Q: How does a binder grip a site where greasy helical side chains sit among charged residues and loops? The target is a helix-turn-helix type 11 domain-containing protein from Thermoprotei, and the binder is a nanobody.

Target: MSERKTAKEIILEVLKKEKRPLSPKEIQKITGLNYNTIRGRLQDLKKAGLVVRTEKGWLYKEYAK

Starting nanobody: EVQLQASGGGFVQPGGSLRLSCAASGYTEGYHFMGWFRQAPGKEREFVSAITKNGPGLTYYADSVKGRFTISRDNSKNTVYLQMNSLRAEDTATYYCAPLPVNYLLDGDVAIKYWGQGTQVTVSS

A: It has to cover nonpolar surface while leaving polar groups with partners or water. Structures and outcomes here are computed, not measured, with each mutation judged by how a predictive model rates the interface. Numbering is sequential along each chain, not by an antibody scheme.

Q: The binder's H32, in CDR1, hydrogen-bonds to the backbone of target K29 and rests against T31 and G32. What does H32L do?

A: The modelled interface deteriorates sharply. Leucine still meets target T31 and G32, but its side chain cannot hydrogen-bond, which probably explains the loss.

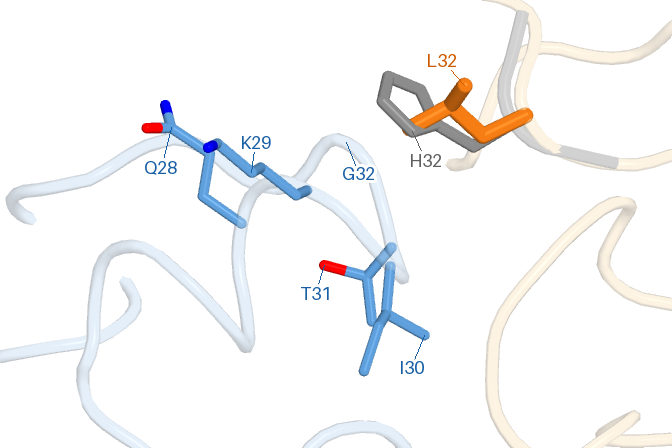
Binder mutation H32L beside target K29, T31 and G32, with the old side chain gray, the new one orange and target residues blue. Throughout, dashed lines are the polar contacts of just the one model drawn; the text follows the consensus of the predictions, so the two can differ.

Q: What about H32N with L58F? The binder's L58, in CDR2, lies against target E13 and V14.

A: This design scores far below the start, and no reliable binding mode emerges. Phenylalanine may be too bulky against the helix, but the pair alone cannot establish that.

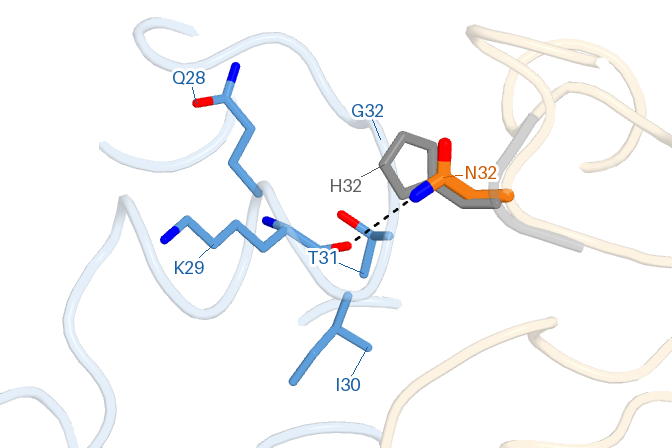
H32N near target K29, I30 and T31.

Q: And H32N with T52L, where the CDR2 threonine only grazes target I30?

A: The pair is predicted to be tolerated, with no real gain, so the start remains the running best. Binder N32 hydrogen-bonds to the backbone of target K29 and I30, and L52 settles against I30. Asparagine can apparently stand in for histidine, which casts suspicion on L58F in the previous design.

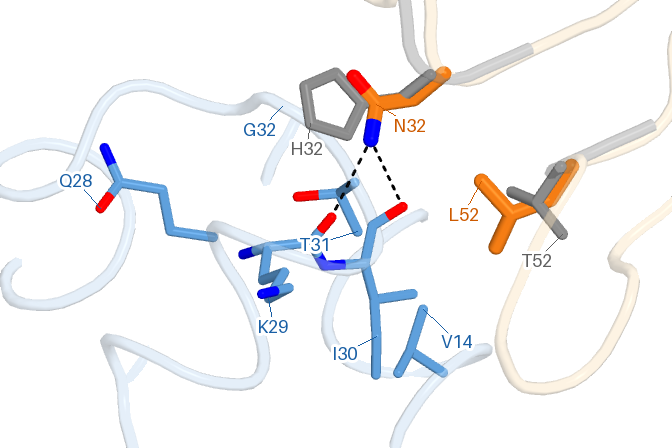
H32N and T52L with target V14, K29, I30 and T31.

Q: In CDR3, binder L105 makes a backbone-to-backbone hydrogen bond with target K5. How does L105Y fare alongside T52I, at the position skimming target I30?

A: Together they are expected to hurt. Tyrosine keeps the bond and leans on target K5, and isoleucine reaches I30 and T31. However, binder P56 leaves target I30 and binder L58 leaves V14. The contacts give no clear explanation.

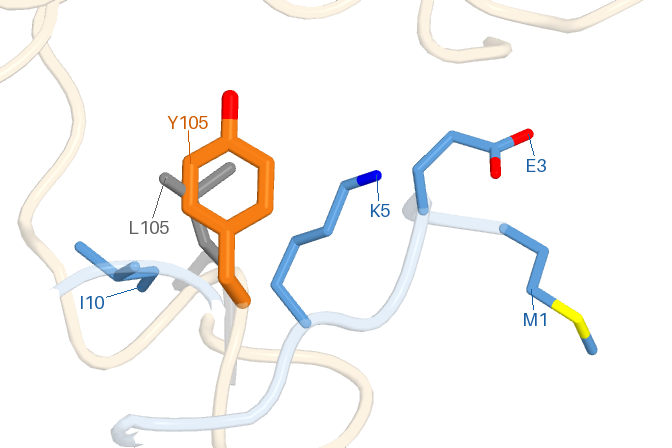
L105Y near target M1, E3 and K5.

Q: What does L105V do alone at that link to target K5?

A: It scores level with the start and is not kept. Valine retains the hydrogen bond and touches K5. A bond between backbones plausibly allows some latitude in the side chain.

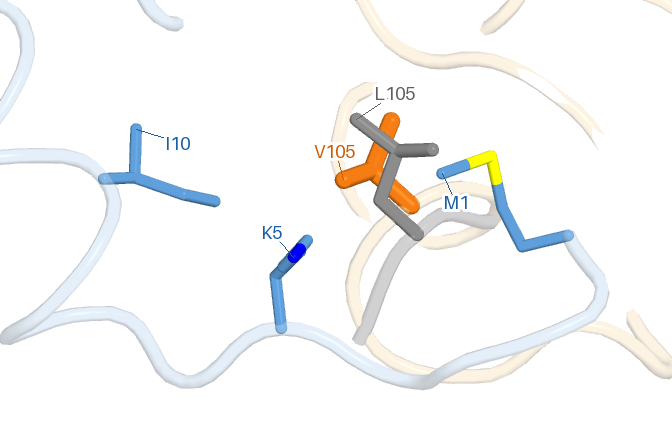
L105V beside target M1, K5 and I10.

Q: Binder P56, in CDR2, contacts target K17, E18 and I30, while V102, in CDR3, covers target G32 and L33. What happens with P56W and V102P?

A: The combination is predicted to be severely damaging, leaving the binder without a dependable placement. Tryptophan could crowd the helix, or proline could distort CDR3.

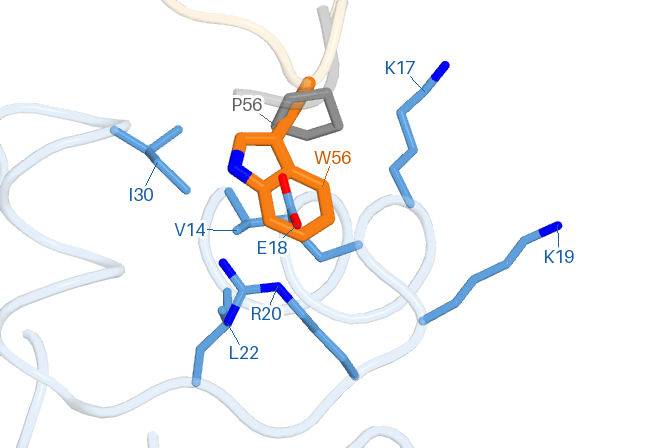
P56W, laid onto the earlier design's pose, near target K17, E18 and I30.

Q: Suppose V102L, over target G32 and L33, comes with L106F, whose leucine touches target T6?

A: This is expected to be a much weaker binder, and its position on the target is uncertain. Both mutations enlarge CDR3 side chains, so limited room is a reasonable guess.

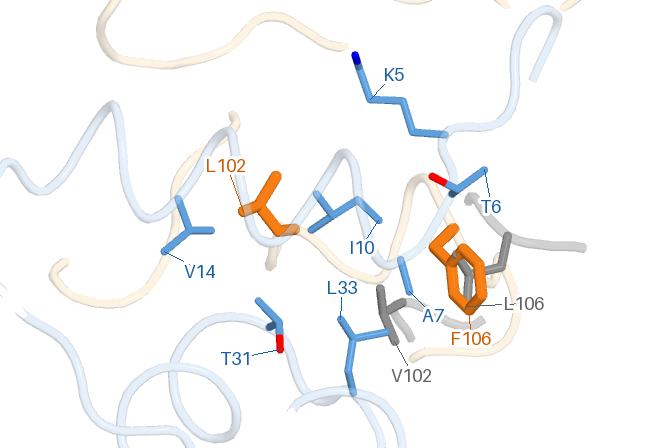
V102L and L106F with target T6, A7, T31 and L33.

Q: Binder F33, in CDR1, brushes target T31, and D107, in CDR3, has a backbone hydrogen bond with target R4. What of F33Y with D107G?

A: The modelled interface deteriorates. Tyrosine rests on target T31 and hydrogen-bonds to its backbone, while glycine hardly reaches R4. A looser CDR3 might outweigh the new bond, though either mutation could be responsible.

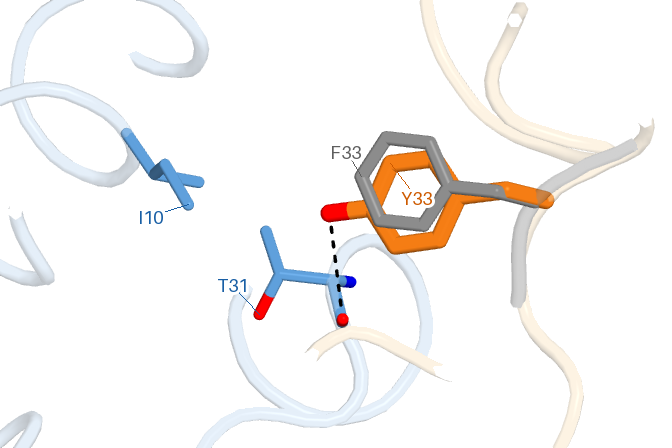
F33Y near target I10 and T31.

Q: How about G55I with P56A? The CDR2 glycine skims target E18 and I30, and the proline sits against K17, E18 and I30.

A: That design scores below the start. Neither new side chain makes much contact, although binder N54 gains a hydrogen bond to the backbone of target I30. Lost proline packing or lost glycine flexibility could be the cost.

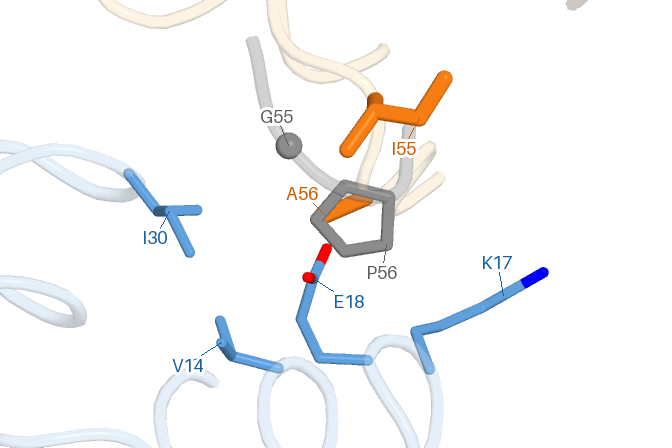
G55I and P56A with target K17, E18 and I30.

Q: What if L58K, facing target E13 and V14, is paired with L106M, at target T6?

A: They are expected to hurt badly, and no convincing complex forms. Lysine could in principle pair with E13, but both leucines give way to longer, more flexible chains that may fit less snugly.

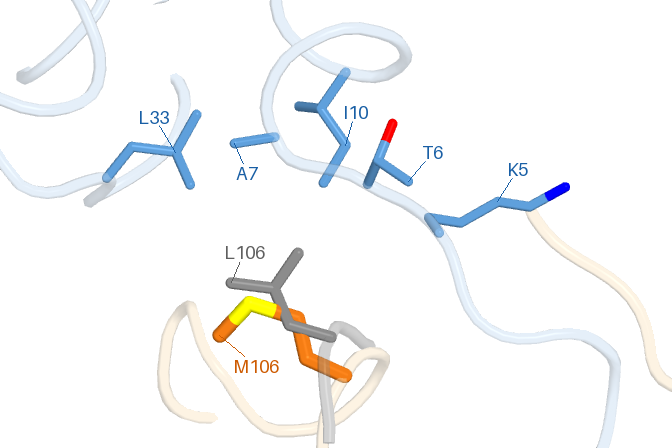
L106M, laid onto the earlier design's pose, near target T6, A7 and L33.

Q: Binder N54, in CDR2, lies at the fringe of target I30, and L105 bonds to target K5's backbone. What do N54R and L105F do?

A: The modelled interface improves, making this the running best. Phenylalanine keeps the backbone bond and lies against target E3 and K5, while arginine meets target K29. The binder's framework Y60 also gains a hydrogen bond to target E13. The ring may suit the aliphatic stems of E3 and K5, but tyrosine appeared here in a design that scored lower, and neither mutation is isolated.

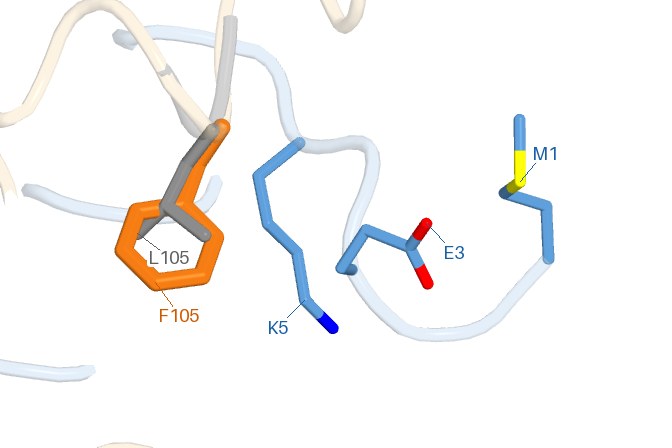
L105F beside target M1, E3 and K5.

Q: In this design, binder H32 touches target T31 and G32, and L106 contacts target T6, A7 and L33. What follows from H32Q with L106Q?

A: The result scores far below the running best, with no trustworthy arrangement of the chains. An amide may be ill suited to the largely nonpolar patch under L106, and glutamine may not fit where histidine does.

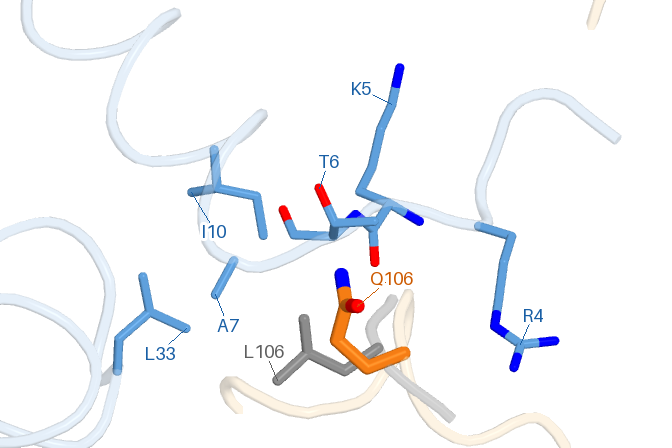
L106Q, laid onto the earlier design's pose, near target T6, A7 and L33.

Q: Binder T52 now rests on target I30, and D107 only grazes target R4. How do T52L and D107R fare?

A: They are predicted to be advantageous, and both join the running best. Leucine stays on I30, and arginine scarcely meets R4. Binder P56 gains contact with target V14, and binder L58 with K17. Leucine may suit the greasy I30, but its earlier pairing brought no gain, so the credit remains unassigned.

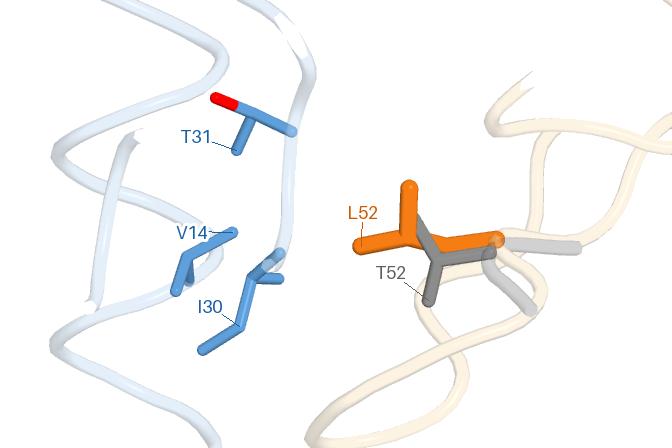
T52L with target V14, I30 and T31.

Q: Binder P56 now sits against target V14, K17 and E18. What does P56G do?

A: It is expected to give a stronger binder and is carried forward. The glycine backbone hydrogen-bonds to target E18, while binder L58 leaves K17. Proline lacks a backbone NH, so freeing that group probably helps. Alanine made no such bond alongside G55I, so the surrounding loop seems to matter too.

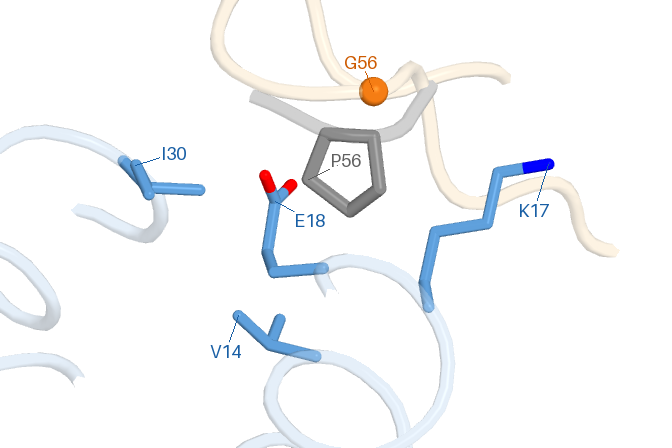
P56G near target V14, K17 and E18.

Q: What about L58M, at target E13, with Y104G, whose CDR3 tyrosine touches target E3?

A: The modelled interface deteriorates greatly. Methionine spreads across target E13, V14 and K17, but glycine holds no stable contact. Removing the ring may cost both packing and loop shape, though methionine could share the blame.

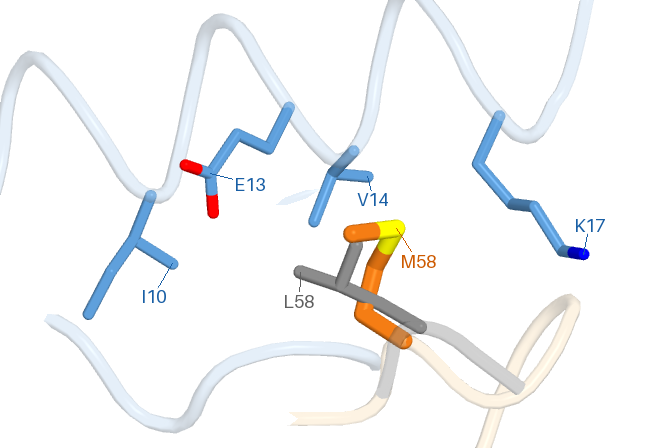
L58M beside target E13, V14 and K17.

Q: And G56I, where the binder's backbone bonds to target E18?

A: It is predicted to be tolerated, leaving the running best unchanged. Isoleucine keeps the bond and adds contact with target K17 and E18, suggesting that the backbone matters more here than the side chain.

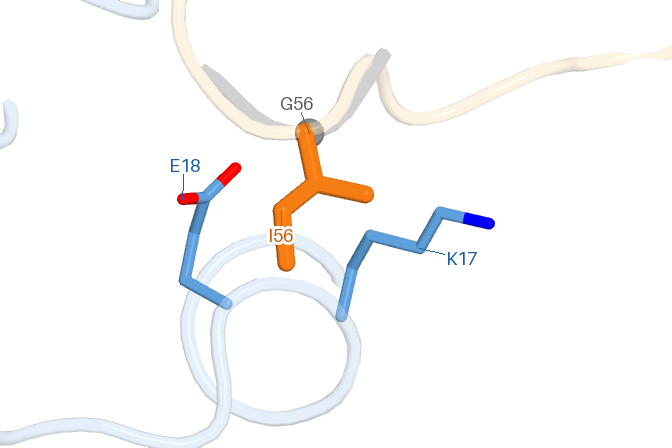
G56I with target K17 and E18.

Q: Which design is best overall?

A: The one carrying T52L, N54R, P56G, L105F and D107R. It scores far above the start, with a confidently predicted interface.

Final nanobody: EVQLQASGGGFVQPGGSLRLSCAASGYTEGYHFMGWFRQAPGKEREFVSAILKRGGGLTYYADSVKGRFTISRDNSKNTVYLQMNSLRAEDTATYYCAPLPVNYFLRGDVAIKYWGQGTQVTVSS

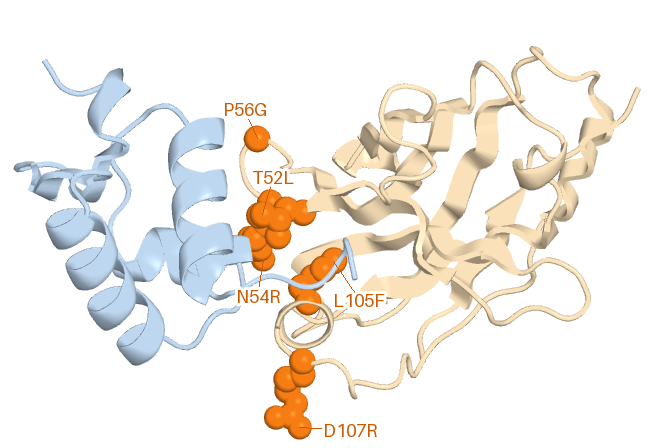
The whole final complex, with the target pale blue, the binder pale orange and side chains that differ from the start as orange spheres.

Q: What does this target want from a binder?

A: The predictions favor hydrogen bonds involving backbone, with fitted packing around them. Binder position 32 prefers histidine, or possibly asparagine, able to reach target K29's backbone. Position 56 suits glycine or isoleucine, with its backbone bonded to target E18. Position 105 pairs with target K5's backbone, and its phenylalanine covers E3 and K5.

The favored binder also puts L52 on target I30, L58 and Y60 on E13, V102 on G32 and L33, Y104 on E3, and L106 on T6, A7 and L33. Its arginines are less certain lessons, since R54 sits near the like-charged target K29 and R107 makes little contact.

The clearest thing to avoid is leucine at binder position 32. Every design altering binder L58, V102, Y104 or L106 also scores far lower, though always with two mutations at once, so the predictions favor keeping those residues without proving each essential.